# Side-chain recognition between a minibinder and a Microbulbifer acyltransferase

The surface that the binder covered on this Microbulbifer acyltransferase was built from helices and adjoining loops. Leucines, a proline and a phenylalanine gave it a hydrophobic patch, accompanied by several arginines and a glutamine. The binder was a helical protein of 86 residues. All structures and binding effects described here were computed, not measured, and may be mistaken.

Target sequence: MPTTGTADSGTNPAPMPLETAEQFASALQRLIADARRHIVIYSQHLARPLYHEPHTVQALSDFARSSRYARVQILICDSEPLLRSPHRMLPLIQRLESRIELRKTQPGSEPDNYEFALADDRQLLLRTDGEKWLGQYQDENAVRTRQLREIFERAWLHAQPDPNLKQFFL

Starting binder sequence: GLTPRKVEDMEFLDFLKEFEKDTPFEENMKDPEKFRLYKIAKKSFLRQMIDFDEFLKENGLEDTDENFDKFMEFYKELNKERRKLQ

In silico complex, binder last:
Amino acid sequence: MPTTGTADSGTNPAPMPLETAEQFASALQRLIADARRHIVIYSQHLARPLYHEPHTVQALSDFARSSRYARVQILICDSEPLLRSPHRMLPLIQRLESRIELRKTQPGSEPDNYEFALADDRQLLLRTDGEKWLGQYQDENAVRTRQLREIFERAWLHAQPDPNLKQFFL
Amino acid sequence: GLTPRKVEDMEFLDFLKEFEKDTPFEENMKDPEKFRLYKIAKKSFLRQMIDFDEFLKENGLEDTDENFDKFMEFYKELNKERRKLQ
């Protein structure tokens, strides 16, 4: 499980604890607004308070259009909630497919039940339990962000497009 | 089987399960009638997104699975009313 303990240095800003969905959404929107090159998102099913939220969707759209180098990678564990209740991220991903890529984890290679968003090897938003609104935001911690990015990249390597989502995107 | 009205009233995941029940997705997409049902299902999914947001707002409800289930019953009635105006 990733932690902020021994990896944090005294030069990084203190993590901001988060305890509500609204706090997480605000922190996510700030992370996206400050991002310059690359955002990765690991989520169980793109929890609706964070990712179906119109300001989040608009922020991701603005980021993906901000430069030709801007990229978003999204890794999910379960696509069924996205197709059961309509989700604003699906039209966004379809519209910006050259900049935003979504994959689904493979069994046995998914990270634990925590969730995170990372930007530019610098910013991190961490939800320590996908069933609770508990976590932290940190706008500068390169060591922690790279640790989480390595976890993301290992799962991403084995992840594939989800068949049901592909059927929606046609 | 599936009809345009039935498909319009369905959740997209339920449509996909029924659409692939006897014949693979790719083969169904070659049949013009089945392709038309797919287009209706996708249009309905996107309309459900808009209508569910309005349903939650107008009723002061939180975005939950229980409220989406209630919305789908409302959505079926909304579609009946929309068809009367055609």
């Amino acid at each position: 499980m990733p932690t902020t303990g021994t990896a944090d240095s005294g030069t990084n800003p203190a993590p901001m604890p988060l305890e509500t969905a609204e706090q997480f959404a605000s922190a996510l929107q700030r992370l996206i607004a400050d991002a310059r090159r690359h955002i990765v998102i690991y989520s169980q099913h793109l929890a609706r308070p964070l990712y179906h939220e119109p300001h989040t969707v608009q922020a991701l759209s603005d980021f993906a259009r901000s430069s030709r180098y801007a990229r978003v990678q999204i890794l999910i564990c379960d696509s069924e909630p996205l197709l059961r209740s309509p989700h604003r991220m699906l039209p966004l991903i379809q519209r910006l497919e050259s900049r935003i890529e979504l994959r689904k984890t493979q069994p046995g290679s998914e990270p634990d039940n925590y969730e995170f968003a990372l930007a530019d090897d610098r910013q991190l938003l961490l939800r320590t339990d996908g069933e609770k609104w508990l976590g932290q935001y940190q706008d500068e911690n390169a060591v922690r962000t790279r640790q989480l990015r390595e976890i993301f990249e290992r799962a991403w390597l084995h992840a594939q497009p989800d068949p049901n989502l592909k059927q929606f995107f046609l | 089987g599936l009809t345009p009205r039935k498909v319009e009233d369905m959740e997209f995941l339920d449509f996909l399960k029924e659409f692939e029940k006897d014949t693979p997705f790719e083969e169904n997409m070659k049949d013009p009638e089945k392709f038309r049902l797919y287009k209706i299902a996708k249009k309905s999914f996107l309309r459900q997104m808009i209508d569910f947001d309005e349903f939650l707002k107008e009723n002061g409800l939180e975005d939950t699975d229980e409220n989406f289930d209630k919305f789908m019953e409302f959505y079926k009635e909304l579609n009946k009313e929309r068809r009367k105006l055609q």

In the starting model, the binder's second and fourth helices laid nonpolar side chains against target L83, P86, L90 and F168, while acidic binder residues paired with target R48, R84 and R88. Each round compared a variant with the parent, meaning the best design up to that point.

## Round 1: D63->L

D63, in a binder loop, lay against target R48 and formed a salt bridge with it. Were the binder to take on D63->L, the predicted result would be a large loss of binding.

The variant could not be placed on the target with confidence, so its contacts were unknown. Leucine is close to aspartate in size but offers arginine neither charge nor hydrogen bonds, which probably accounted for the loss. The parent stood.

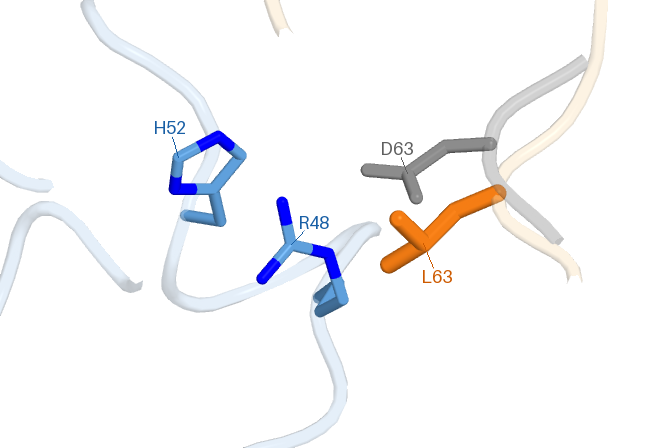
D63->L laid onto the parent's pose, with the old side chain in gray, the new one in orange, and target R48 and H52 in blue. Only one of the repeated predictions is pictured each time, with dashes for its possible hydrogen bonds; the text goes by what most predictions agree on, which may be fewer bonds.

## Round 2: F25->Y

F25, on the binder's third helix, rested against target Q167 and L170. The F25->Y variant was predicted to be a far worse binder than the parent.

No reliable arrangement of the complex emerged, and the replacement was dropped. Tyrosine adds only a hydroxyl, so this site may have lacked either the room or a hydrogen-bonding partner for it.

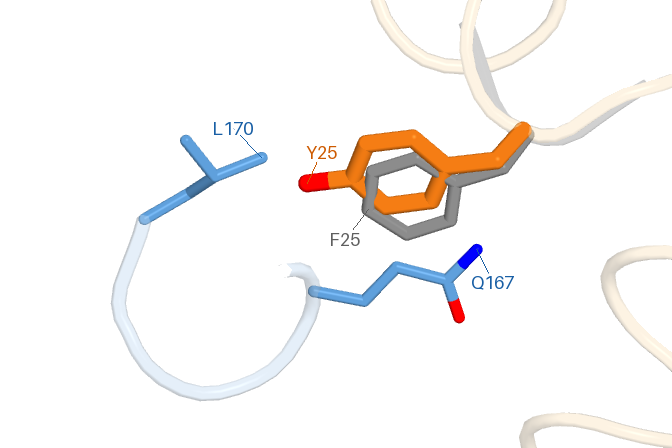
F25->Y laid onto the parent's pose, beside target Q167 and L170.

## Round 3: F45->E

From the binder's fourth helix, F45 reached into the patch formed by target L83, P86, L90 and F168. Against the parent, F45->E likely lost on predicted binding, and by a wide margin.

The modelled binder took up a different position, where E45 made a hydrogen bond to target S98 and a salt bridge with R99. Burying a carboxylate among nonpolar groups is costly, which presumably disfavored the original arrangement. F45 was retained.

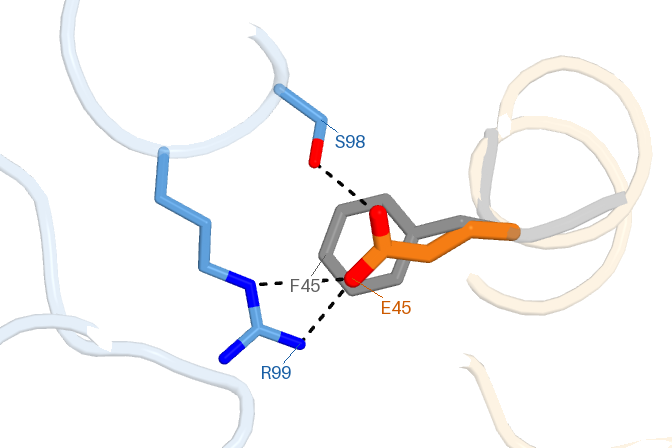
F45->E with target S98 and R99, the parent laid onto the variant's pose.

## Round 4: F52->H

F52, farther along the same binder helix, only grazed target R48. With F52->H in place, the computed result was an improvement in binding, and this variant became the parent.

H52 had equally little contact with R48. Nearby, binder M49 exchanged its contact with the target's own H52 for one with target H87, and binder D53 lost its hydrogen bond to target H52. A smaller, more polar ring may have suited the edge of the interface, but the contacts did not clearly explain the gain.

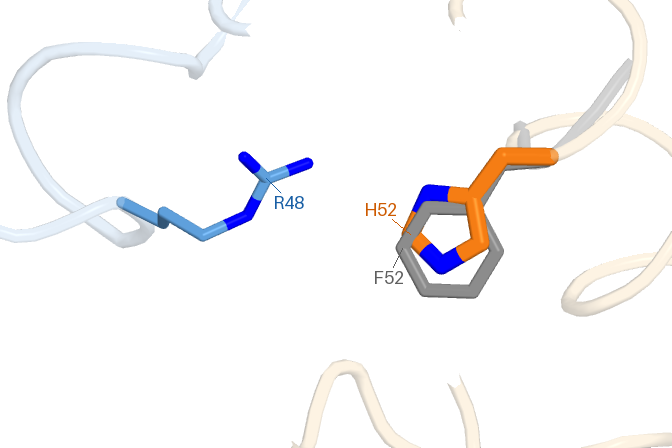
F52->H beside target R48.

## Round 5: K42->W + F45->V

Binder K42, also on the fourth helix, leaned on target F168 and made hydrogen bonds to Q94 and the backbone of F168 and L170. Binder F45 occupied the hydrophobic patch. The K42->W + F45->V variant was modelled as a far worse binder than the parent and was set aside.

The binder relocated, with W42 against target Y42, P111, Y114 and I151 and a backbone hydrogen bond to Y114. Its V45 merely skimmed target Q147, L148 and I151. Losing either the lysine's hydrogen bonds or the large ring could have undermined the original site.

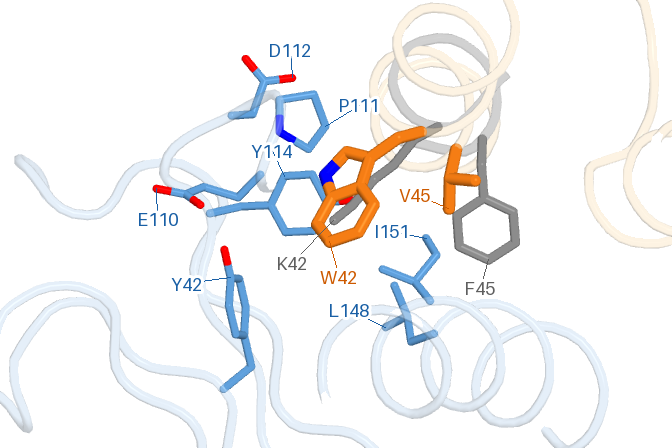
K42->W + F45->V with target Y42, P111, Y114, L148 and I151, the parent laid onto the variant's pose.

## Round 6: L46->T

L46, on the binder's fourth helix, had only glancing contact with target P91 and F168. Against the parent, L46->T likely tied on predicted binding.

T46 made no lasting contact with the target. Binder M49 shifted from target H87 back to H52, binder K42 lost its bond to target Q94, and binder F45 lost touch with target L83. The tie suggested that position 46 contributed little, and the parent kept its leucine.

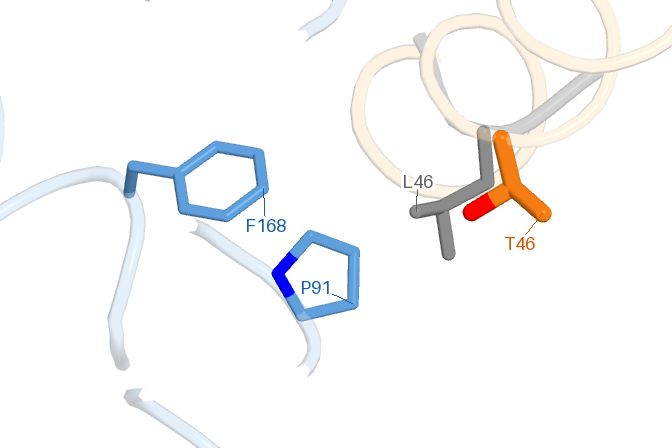
L46->T near target P91 and F168.

## Round 7: E20->N

E20, on the binder's second helix, made a hydrogen bond to target Q167. Were the binder to adopt E20->N, the expected result would be better binding.

N20 kept a hydrogen bond to the same glutamine, so this contact apparently needed no charge. A neutral amide may have been cheaper to withdraw from water, although the contacts alone did not account for the gain. The replacement was carried forward.

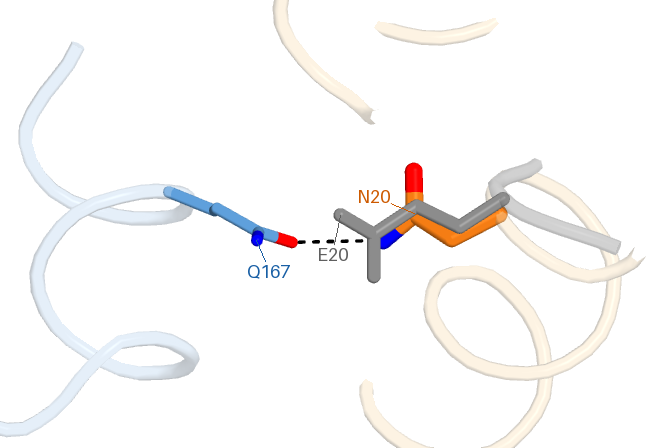
E20->N beside target Q167.

## Round 8: E11->T

Binder loop residue E11 formed a salt bridge with target R84. The E11->T variant was predicted to bind the target better than the parent, and took its place.

T11 nestled against R84 without an ion pair. Binder K17 gained a salt bridge with target E80, while binder F12 lost contact with target L83. The short threonine may have let this stretch settle more favorably, with the new ion pair compensating for the old one.

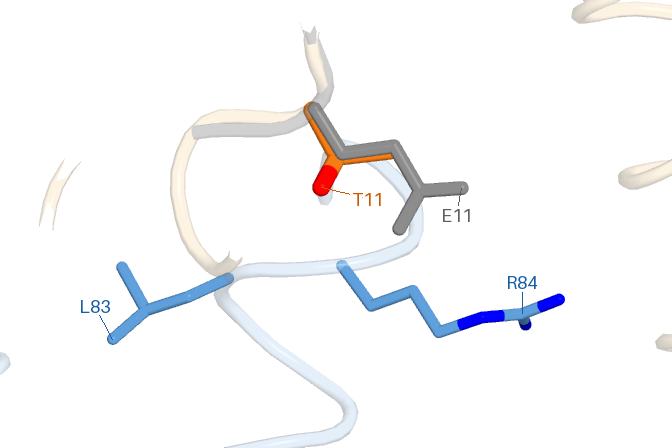
E11->T with target L83 and R84.

## Round 9: T11->Y + Q48->M

Binder T11 lay against target R84, and Q48, on the binder's fourth helix, just brushed target P86. Against the parent, T11->Y + Q48->M likely lost on computed binding.

M48 made fuller contact with P86, and binder F12, F45 and L46 also gained contacts, but Y11 scarcely reached R84. Binder L13 lost a backbone hydrogen bond with target L83, binder L16 left target N164, and binder K17 parted from target E80. The added packing seemed not to repay these losses, though neither replacement could be blamed alone. Both were dropped.

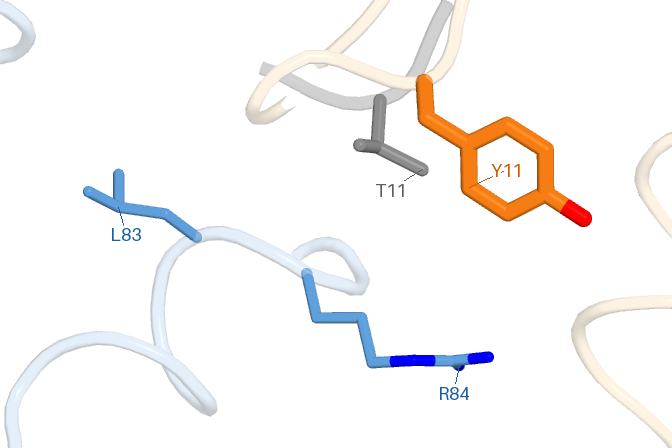
T11->Y with target L83 and R84.

## Round 10: D63->T

Binder D63 still held its salt bridge with target R48. Were the binder to take on D63->T, the predicted result would be weaker binding.

T63 stayed against R48 and made a hydrogen bond to it. Binder D53 gained contact and a hydrogen bond with target H52, while binder K17 lost its pairing with target E80. Together with the larger predicted loss for leucine, this suggested that a neutral polar group could only partly replace the negative charge. D63 remained.

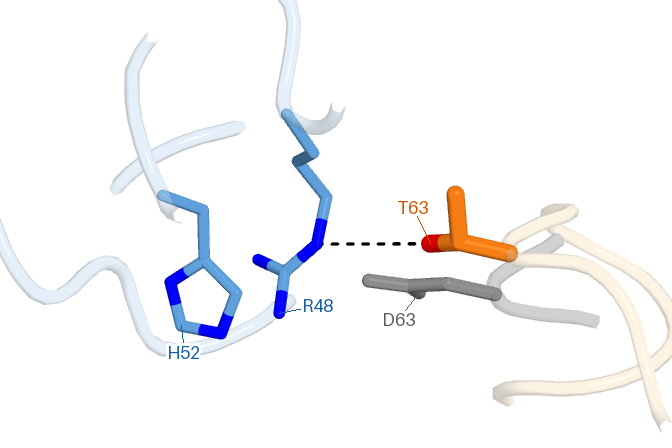
D63->T with target R48 and H52.

## Round 11: L13->M + K42->Y

L13, on the binder's second helix, touched target E80, L83 and R84 and shared a backbone hydrogen bond with L83. Binder K42 lay along target F168 and bonded to its backbone. The L13->M + K42->Y variant was computed to be a much poorer binder than the parent and was discarded.

Its position on the target was too uncertain to assign contacts. Both variants with an aromatic residue at binder position 42 had fared very badly, which hinted at a need for lysine's slender hydrogen-bond donor, but each carried a second replacement.

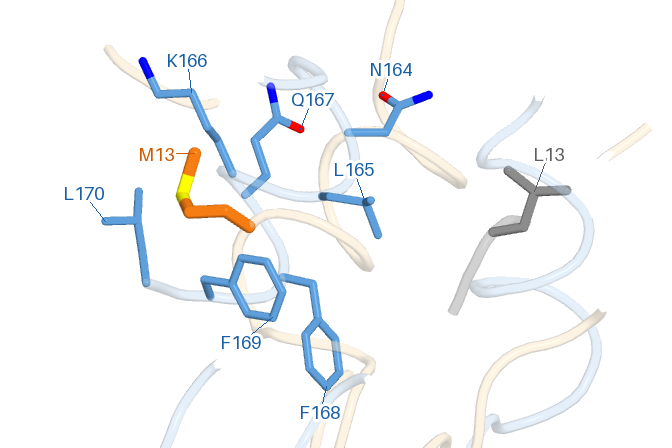
L13->M laid onto the parent's pose, with target residues N164 through L170.

## Round 12: H52->E + D69->Q

Binder H52 was in marginal contact with target R48, and D69, on the binder's fifth helix, had no consistent partner in this parent. In the prediction, H52->E + D69->Q likely lost heavily to the parent on binding.

E52 only grazed target R48 and P86, forming no salt bridge, and Q69 found no steady partner. Binder F45 shifted from target L90 toward R84 and S85, and binder L46 met target F168. Binder L13 and K17 lost their respective contacts with target R84 and E80. These changes did not readily explain so large an effect, and neither replacement was kept.

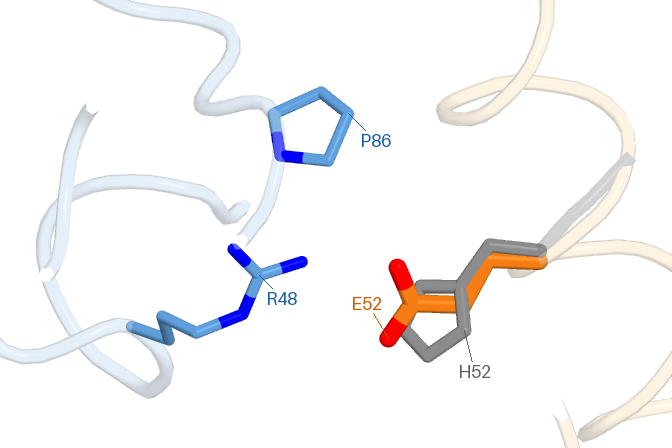
H52->E in the binder, with target R48 and P86.

## Round 13: F25->I + F45->Y

Binder F25 rested on target Q167 and L170, and binder F45 on target P86, L90 and F168. With F25->I + F45->Y, the expected result was an improvement in binding, and both replacements passed into the parent.

Y45 preserved the ring's contacts, added target L83, and made hydrogen bonds to the backbone of target L82 and H87. I25 lay against target P163 and Q167. Binder F12 and L16 gained contact with target L83, and binder N20 switched its hydrogen bond from target Q167 to N164. Q167 also lost its contact with binder L16 and its backbone bond with binder Y38.

Tyrosine plausibly suited position 45 because its ring covered the patch while its hydroxyl found partners. Neither replacement was tested alone, however, so the credit belonged to the pair.

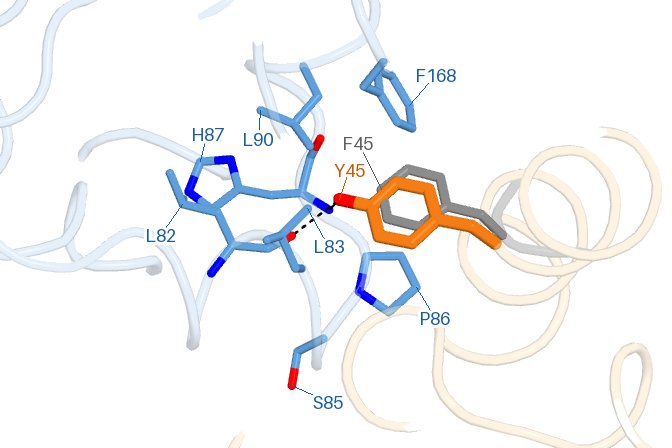
F45->Y among target L82, L83, S85, P86, H87, L90 and F168.

## Round 14: L13->F + D63->Q

Binder L13 sat against target E80, L83 and R84, and binder D63 paired with target R48. The L13->F + D63->Q variant was predicted to be a worse binder than the parent and was not kept.

F13 reproduced the leucine's contacts, including the backbone hydrogen bond, while Q63 met R48 with a hydrogen bond in place of the salt bridge. Binder Q48 settled onto target P86, and binder K17 lost target E80. The resemblance to D63->T pointed to the missing charge, although the bulkier F13 may have contributed.

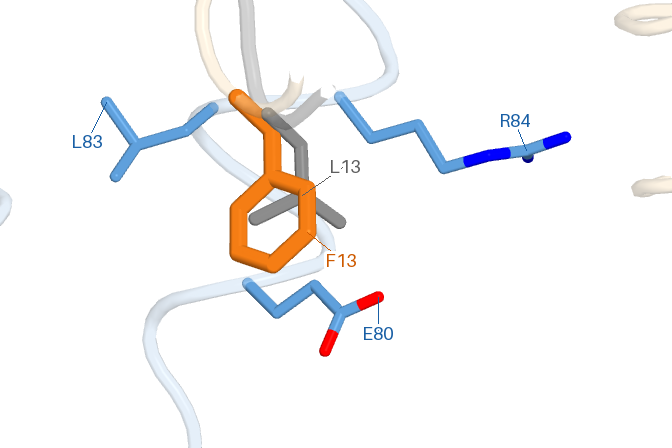
L13->F with target E80, L83 and R84.

## Round 15: D65->E

D65, on the binder's fifth helix, had paired with target R84 at the start but hardly touched it in this parent. Against the parent, D65->E likely tied on modelled binding.

E65 had no persistent target contact, and binder Q48 gained one with target P86. Exchanging one loosely engaged acid for another apparently mattered little, and the parent was unchanged.

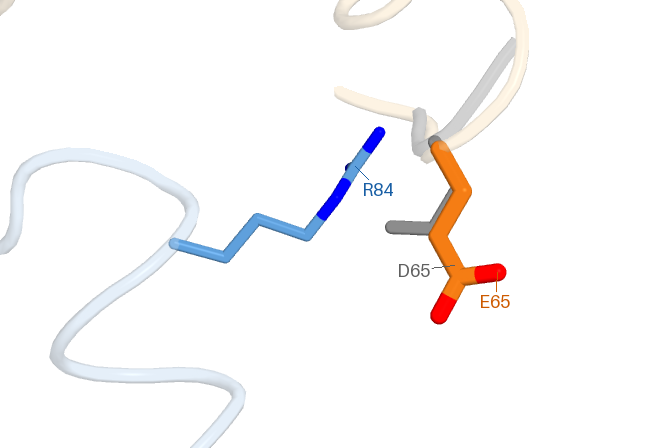
D65->E near target R84.

## What the target favored

The best design overall came from round 13 and carried E11->T + E20->N + F25->I + F45->Y + F52->H. It was predicted to bind far better than the starting design, with a confidently modelled interface.

Final binder sequence: GLTPRKVEDMTFLDFLKEFNKDTPIEENMKDPEKFRLYKIAKKSYLRQMIDHDEFLKENGLEDTDENFDKFMEFYKELNKERRKLQ

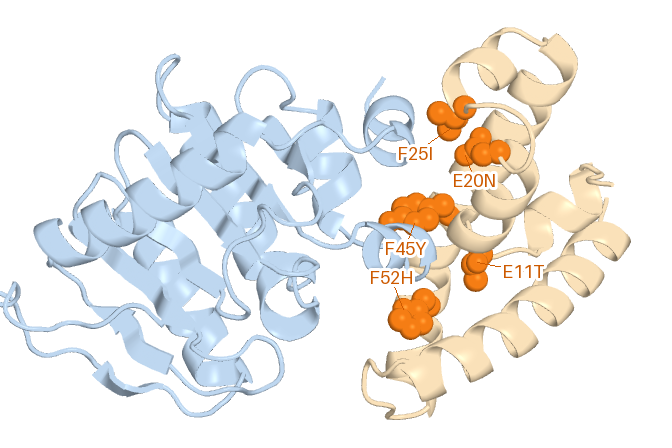
The whole final complex, with the target in pale blue, the binder in pale orange, and side chains that differ from the start as orange spheres.

The predictions favored an aromatic ring at binder position 45, over target L83, P86, L90 and F168. The best combination had tyrosine there, bonded to the target backbone, and nonpolar isoleucine at position 25. Binder F12, L13, L16, M49 and F68 extended the hydrophobic contact, while Y38 and K42 bonded to the backbone of target F168, though none of these was varied alone.

Charge was favored selectively. Aspartate at binder position 63, opposite target R48, outranked the neutral alternatives tried, and binder K17, D53 and D69 paired with target E80, R88 and R84, respectively. Smaller neutral polar residues were preferred to glutamate at binder positions 11 and 20, and histidine to phenylalanine at 52. Positions 46 and 65 each tolerated the replacement tried.

The predictions argued against removing the binder's charge at 63, placing an acid at 45, or using tyrosine at 25. On the weaker evidence of paired replacements, they also cautioned against an aromatic residue at 42 and against glutamate at 52 combined with glutamine at 69.